# Mutating a minibinder against an Arb2 domain

A lone cysteine lies on a strand of the target, with phenylalanines nearby on the flanking helices and loops. It belongs to an Arb2 domain-containing protein from bdelloid rotifers, and a 64-residue minibinder is modelled against this surface.

Target sequence: MYTSTSVSGSGSPEEHAAYVWQFYVRQRAARRICIMAHSYGGAVVLELASKFTPDFDERVFAVALSDSPMRAYTKHFNKNVVATLKKKTINWGADNRPVNQFLCDRDYGEVRSAGHLAHEWTSYTAFDAIFKFFEEERAKLERNRH

Starting binder: MYKVDGVEISYERSKKDGTIVPRVKIFPSDYKQIIFIFLFDEDNNAIETIFFDDKNPAVIFKED

The predicted pose of the binder on its target:
Amino acid sequence: MYTSTSVSGSGSPEEHAAYVWQFYVRQRAARRICIMAHSYGGAVVLELASKFTPDFDERVFAVALSDSPMRAYTKHFNKNVVATLKKKTINWGADNRPVNQFLCDRDYGEVRSAGHLAHEWTSYTAFDAIFKFFEEERAKLERNRH
Amino acid sequence: MYKVDGVEISYERSKKDGTIVPRVKIFPSDYKQIIFIFLFDEDNNAIETIFFDDKNPAVIFKED
Repeated sequence: MYTSTSVSGSGSPEEHAAYVWQFYVRQRAARRICIMAHSYGGAVVLELASKFTPDFDERVFAVALSDSPMRAYTKHFNKNVVATLKKKTINWGADNRPVNQFLCDRDYGEVRSAGHLAHEWTSYTAFDAIFKFFEEERAKLERNRH
Repeated sequence: MYKVDGVEISYERSKKDGTIVPRVKIFPSDYKQIIFIFLFDEDNNAIETIFFDDKNPAVIFKED
């Protein structure tokens, strides 16, 4: 099943995503959420975290980015939103070091190698590492359940 | 199995804990954005995946 959506009077990725969150994601009984976003998708995730902060903070346990220049996006968002999202986020950047190798933790949280230099390939080459990260974060939630 | 415009989505049973987890393949395309939102139930089983980019309608994938 799928839903086709278009935000009236808009064409921006942020407005499209906000519509989907407001009218679909918020209605779902899902307990936990994780998000994978490529490139500009990081700015869209910031928008979601900003517009739907209580829901996002409660249900989203992990965010995986592929080659997303988050420093450029965070400048016009609330500092608390940016900081909270940073704690949940790892970015796999374009780099030829082995996939998943730590690169830095200075720009916007943890950055690891996607294992490929071409921007458009990074989500493909980092795919296994991203889903391993999601599984690890889900496991932490289970260990902390009371 | 779902396959649209260089994106493949499926669900698998995890060998580690038996939960249902999503698997996604994204083949290279133009450097636009793609976003996947993965929803899990209270038993940590994947139940829905929503994905979209900046040009196409959002797609909701769930197992029947």

All structures and binding effects here come from computation, not from measurement. The binder's fourth strand pairs with the target strand carrying Cys34, Met36 and His38, while its third and fifth strands lie against helices. Each candidate is made from the parent, the best design so far, and compared with it. Mutations are always in the binder.

## T19Q and F52L

Binder Thr19 hydrogen-bonds to target Arg138, and Phe52 rests on target His16 and Ala17. Replacing both is expected to leave binding about the same, so the starting design remains the parent. Gln19 keeps the hydrogen bond, and the smaller Leu52 holds on to Ala17 alone, suggesting that the ring's contact with His16 is dispensable.

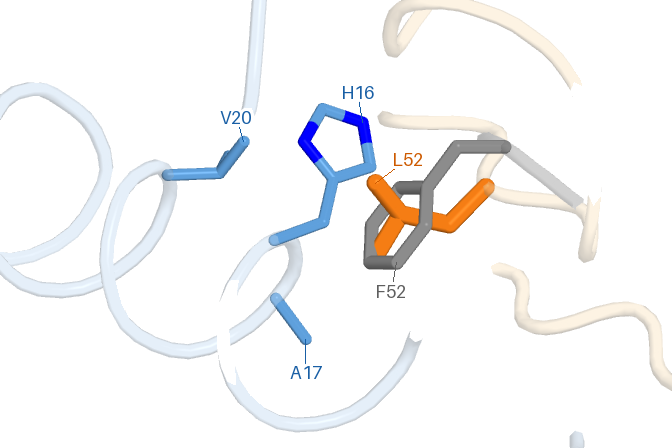
F52L beside target His16, Ala17 and Val20, with the old side chain gray, the new one orange and target residues blue. In every panel, a dashed line is a polar contact in that particular model; the text goes by what most predictions agree on, which may be fewer bonds.

## Q33Y and I34Q

On the binder's fourth strand, Gln33 touches target Pro13 and Tyr40, and Ile34 pairs through its backbone with target His38. This candidate is expected to be a stronger binder and becomes the parent, carrying both mutations forward.

The new residues keep the same partners, while binder Pro28, Lys32 and Ala58 gain contacts with target Tyr124, Tyr40 and Val7, respectively. A tyrosine ring may suit the proline and aromatic surface, but neither mutation can be credited alone.

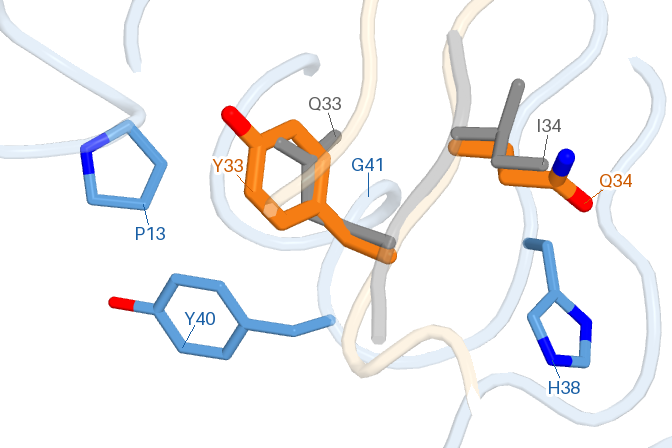
Q33Y and I34Q with target Pro13, His38, Tyr40 and Gly41.

## V24I, S29T and E48D

Binder Val24 meets target Phe131, Ser29 grazes target Glu120, and Glu48 forms a hydrogen bond to target Tyr24 and a salt bridge to Arg28. No real change in binding is expected, and the parent stays. Asp48 preserves both polar links despite being shorter, Thr29 remains peripheral, and Ile24 additionally reaches target Phe127 without evident benefit.

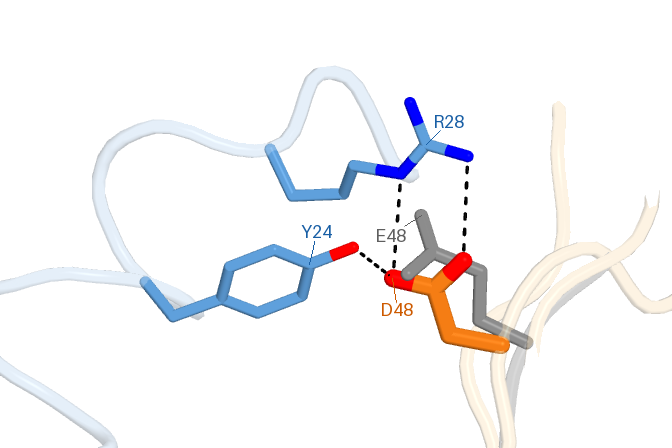
E48D with target Tyr24 and Arg28.

## T19E, F36M and F40L

Besides Thr19, the partner of target Arg138, this candidate changes two binder phenylalanines. Phe36 lies against target Met36, and Phe40 sits among target Arg32, Cys34, Phe61 and Arg138. The combination is expected to hurt and is dropped.

Glu19 makes a salt bridge to Arg138 and the new methionine keeps the old contacts. Leu40, however, reaches neither Cys34 nor Arg138, and binder Asn44 loses some of its hold nearby. Leucine may be too small for this pocket.

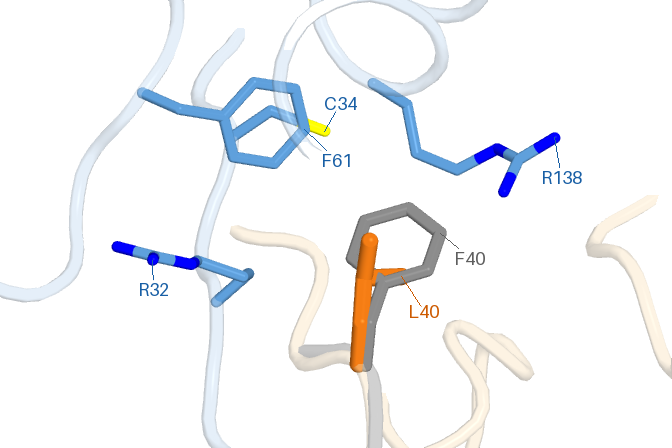
F40L among target Arg32, Cys34, Phe61 and Arg138.

## I9V and D64L

Binder Ile9 has no lasting target contact, while Asp64 hydrogen-bonds to the backbone of target Met1 and to Thr3. Binding is expected to hold steady, and neither mutation is kept. Val9 stays clear of the target, and Leu64 trades the hydrogen bonds for nonpolar contact with Met1, apparently an even exchange at the chain's end.

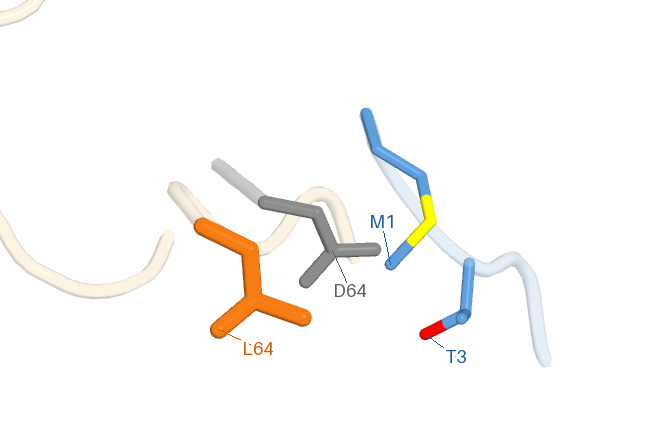
D64L beside target Met1 and Thr3.

## K25V and A58Q

Binder Lys25 only brushes target Phe127. Ala58 nestles against target Val7, with its backbone hydrogen-bonded to both Val7 and His16. The result is expected to be a weaker binder, so the parent stands.

Val25 makes no steady contact. Gln58 loses the hydrogen bonds and only skims the target, and binder Ile60 comes away from Val7. A longer side chain probably keeps this loop from approaching closely, although K25V may contribute.

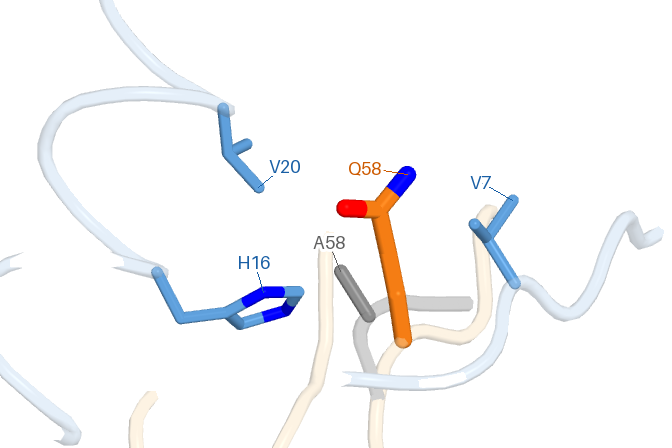
A58Q near target Val7, His16 and Val20.

## Y2L, E48Y and K62R

Binder Tyr2 touches the target's own Tyr2, and Glu48 engages target Tyr24 and Arg28. Lys62 pairs with the backbone of target Thr3, its positive charge close to Arg28. Together the mutations are expected to make little difference and are not retained.

Leu2 contacts target Ser4, and Tyr48 loses the glutamate's interactions. Arg62 adds a hydrogen bond to Thr3 and no longer crowds Arg28. Either the lost salt bridge matters little or these changes offset it.

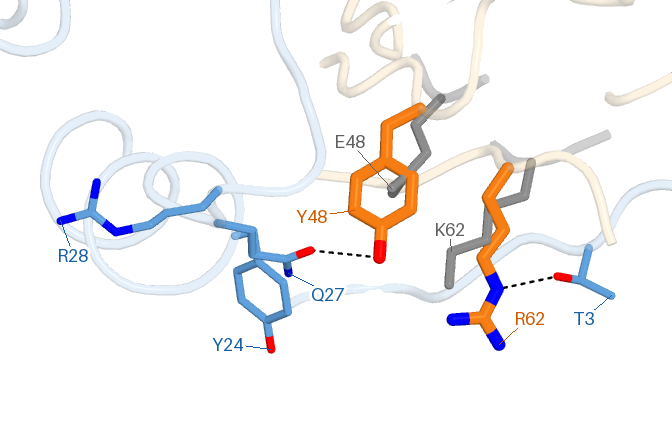
K62R and E48Y with target Thr3, Tyr24 and Arg28.

## I26V, S29T and F52W

Binder Ile26 contacts target Met36 and Ser123, Ser29 lies at the fringe by target Glu120, and Phe52 covers target His16 and Ala17. This candidate is expected to bind about as well as the parent, which stays. Val26 gives up Met36, Thr29 changes little, and Trp52 extends to target Val20. There seems to be room for a larger ring but no clear reward.

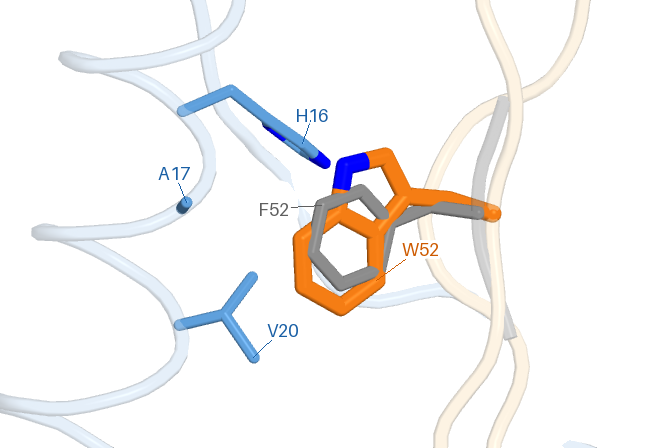
F52W against target His16, Ala17 and Val20.

## I26L and L39I

Binder Ile26 again starts against target Met36 and Ser123, while Leu39 leans on target Arg28, Ala30 and Ile33. The pair is expected to neither help nor hurt and is set aside. Leu26 exchanges Met36 for target Phe127, and Ile39 touches its neighbours only lightly. Both positions appear to tolerate a reshaped aliphatic side chain.

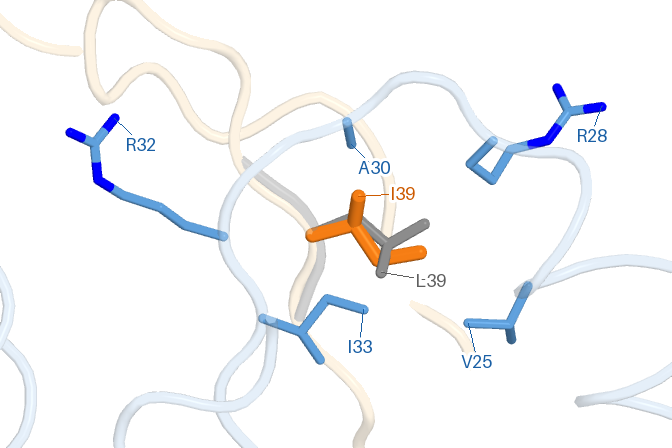
L39I near target Arg28, Ala30, Arg32 and Ile33.

## I20L and F40L

Binder Ile20 makes no steady contact, whereas Phe40 occupies the pocket of target Arg32, Cys34, Phe61 and Arg138. A weaker binder is expected, and the candidate is discarded.

Leu20 also stays off the target. Leu40 keeps its backbone hydrogen bonds but again misses Cys34 and Arg138, and binder Asn44 again loosens. With its companion mutation away from the interface, F40L is the likely cause.

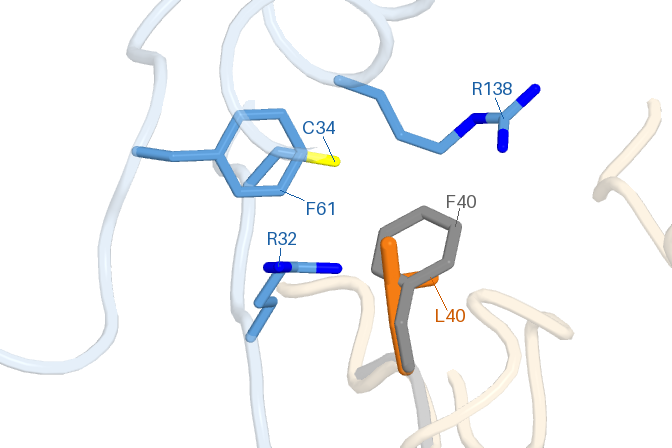
F40L with target Arg32, Cys34, Phe61 and Arg138.

## I37Q, F38R and E42K

Binder Ile37 contacts target Trp21 and Ile35, Phe38 sits against target Cys34, Phe131 and Phe134, and Glu42 just reaches target Arg31. These mutations are expected to hurt severely, and the parent is kept.

Gln37 retains its neighbours, Arg38 loses Phe134, and Lys42 gains a backbone hydrogen bond with target Arg145. Most contacts survive, but their chemistry changes. An amide and a positive charge now occupy hydrophobic surroundings, where shedding water is costly, which probably explains the loss.

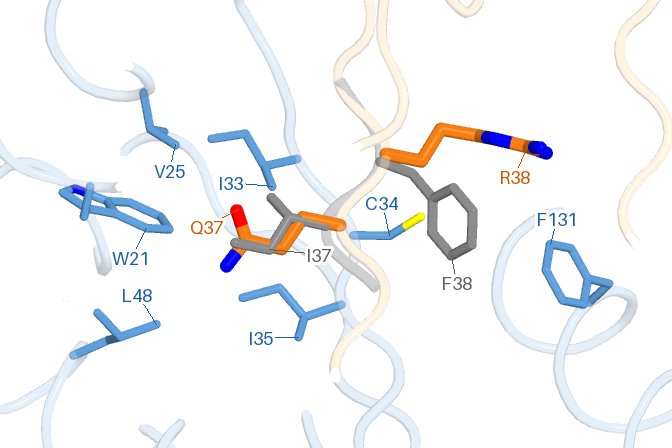
F38R and I37Q among target Trp21, Cys34, Ile35 and Phe131.

## F52E and F61M

Binder Phe52 lies on target His16 and Ala17, and binder Phe61 grazes target Thr3 and Ser4. Expected binding is essentially unchanged, so nothing carries forward. Glu52 hydrogen-bonds to His16, and Met61 touches target Tyr2. Position 52 seems to accept a charge, perhaps because the histidine offers a polar partner.

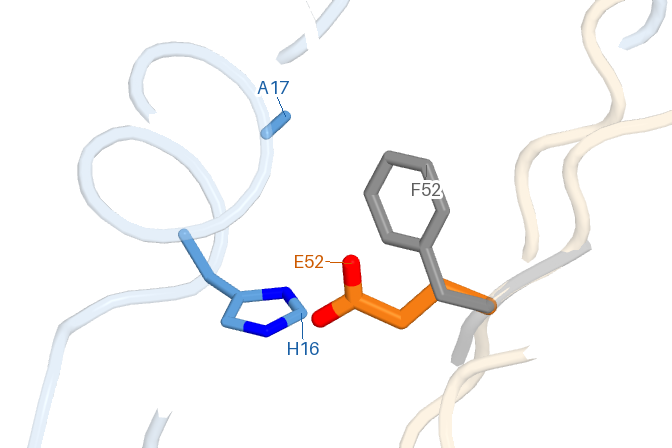
F52E beside target His16 and Ala17.

## T19W, I26L and I50D

Binder Thr19 bonds to target Arg138, Ile26 meets target Met36 and Ser123, and Ile50 rests on target Val20 and Tyr24. This candidate is expected to be a weaker binder than the parent and is dropped.

Trp19 spreads across target Cys34, Phe131, Phe134, Glu135 and Arg138, but binder Pro22 and Val24 lose Phe131. Asp50 leaves Tyr24 and only skims Val20 and Val25 of the target. Leu26 shifts toward target Phe127, as it did harmlessly before. The likelier culprits are a tryptophan displacing its neighbours or a charge facing nonpolar surface.

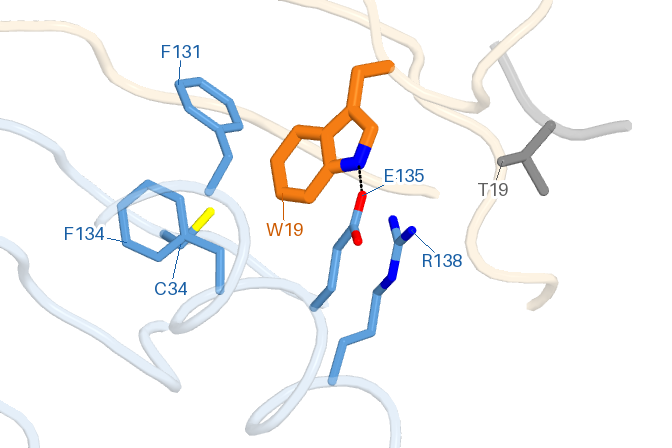
T19W with target Cys34, Phe131, Phe134, Glu135 and Arg138, the old binder laid onto the new pose.

## M1T, V21Y and F40Q

Binder Met1 brushes target Tyr2, Val21 brushes target Glu135 and Arg138, and Phe40 fills the pocket beside target Cys34. The changes are expected to hurt, leaving the parent in place. Thr1 remains marginal and Tyr21 has no steady partner. Like leucine, Gln40 keeps target Arg32 and Phe61 but loses Cys34 and Arg138, again suggesting that the pocket needs the ring's reach.

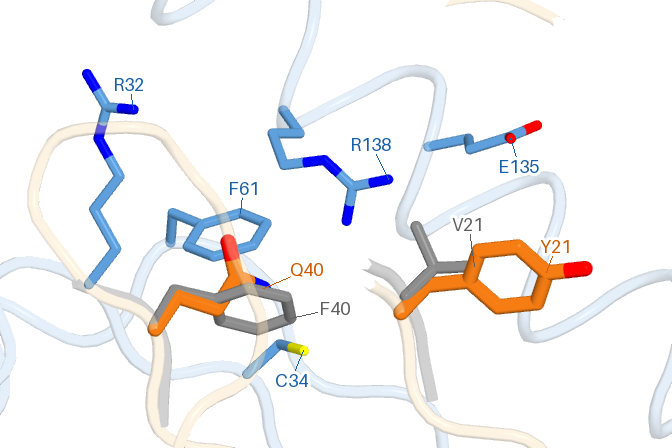
F40Q and V21Y with target Arg32, Cys34, Phe61, Glu135 and Arg138.

## M1I, V24A and Y33D

Binder Met1 is barely engaged, Val24 touches target Phe131, and Tyr33 lies against target Pro13 and Tyr40. Little change is expected, and the parent remains. Ile1 has no steady contact and Ala24 only light ones. Asp33 loses Pro13 but hydrogen-bonds to the backbone of Tyr40, so an aromatic ring seems not to be essential here.

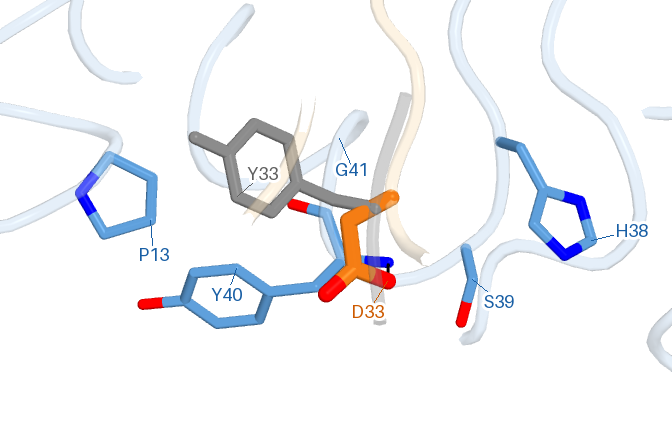
Y33D near target Pro13, Ser39, Tyr40 and Gly41.

## V24A, I26V and E42K

Binder Val24 contacts target Phe131, Ile26 contacts target Met36 and Ser123, and Glu42 grazes target Arg31. The combination is expected to help, and all three mutations pass into a new parent.

Ala24 now meets target Phe127 and Phe131, Val26 meets Phe127, and Lys42 remains peripheral. Binder Arg23 and Lys25 gain contacts with target Phe131 and Tyr124, respectively, and binder Asp17 forms a salt bridge to target Arg138. Smaller side chains may let the third strand settle against the helix. Yet each mutation has appeared in a candidate that did not improve, so any benefit seems to depend on context.

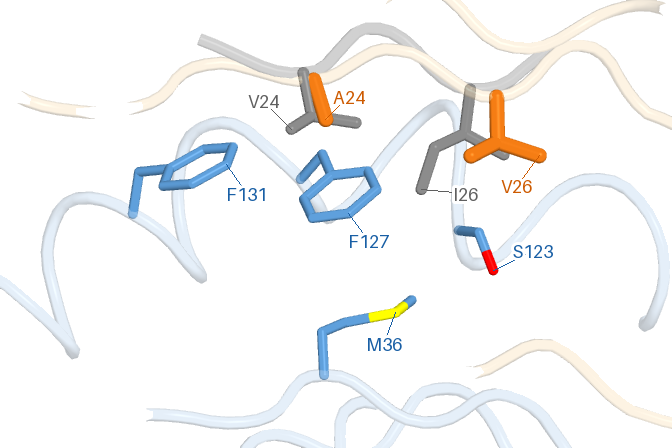
I26V and V24A with target Met36, Ser123, Phe127 and Phe131.

## S14N, K15E and E63A

Binder Ser14 and Lys15 have no steady contacts, and Glu63 just touches target Met1 and Tyr2. This candidate is expected to match the parent, which is retained. Glu15 and Ala63 stay off the target. Asn14 gains a hydrogen bond to target Glu135 while binder Arg23 loses its salt bridge to that residue, possibly an even trade.

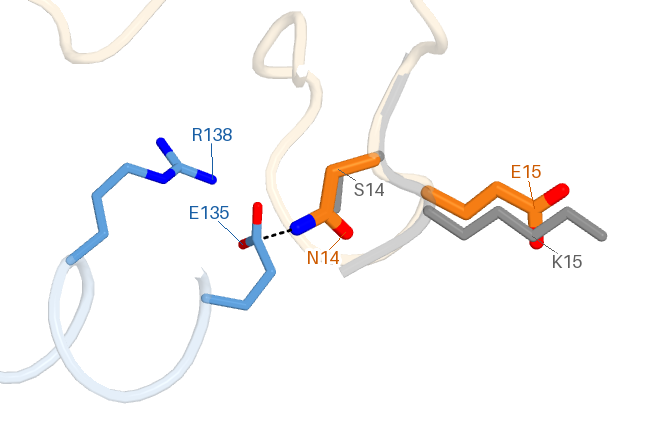
S14N and K15E with target Glu135 and Arg138.

## The resulting design

The best design combines Q33Y and I34Q with V24A, I26V and E42K. It is expected to be a much stronger binder than the start, and its interface is predicted with confidence.

Final binder: MYKVDGVEISYERSKKDGTIVPRAKVFPSDYKYQIFIFLFDKDNNAIETIFFDDKNPAVIFKED

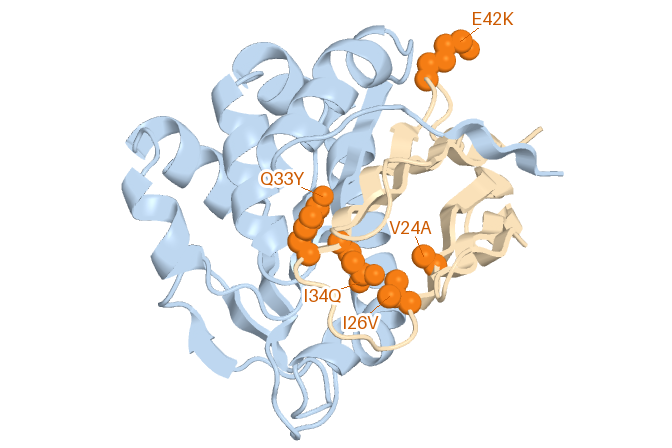
The final complex, with the target pale blue, the binder pale orange and side chains that differ from the start as orange spheres.

## What the target wants

The predictions favor a strand paired with the target backbone from Arg31 to His38 and lined with hydrophobic side chains. Binder position 37 suits an aliphatic residue against target Trp21, position 38 a phenylalanine against target Phe131 and Phe134, and position 40 a phenylalanine reaching target Cys34. At the strand's start, Tyr33 with Gln34 is favored as a pair.

Around this core, the predictions favor small residues at binder positions 24 and 26, together with Lys42, as well as alanine at 58 and a nonpolar residue at 50. Positions 48 and 52 and the chain ends appear more permissive. These preferences are inferred from grouped mutations, as are the things to avoid: polar or charged side chains at 37 and 38, smaller ones at 40, and extra bulk at 58 or possibly 19.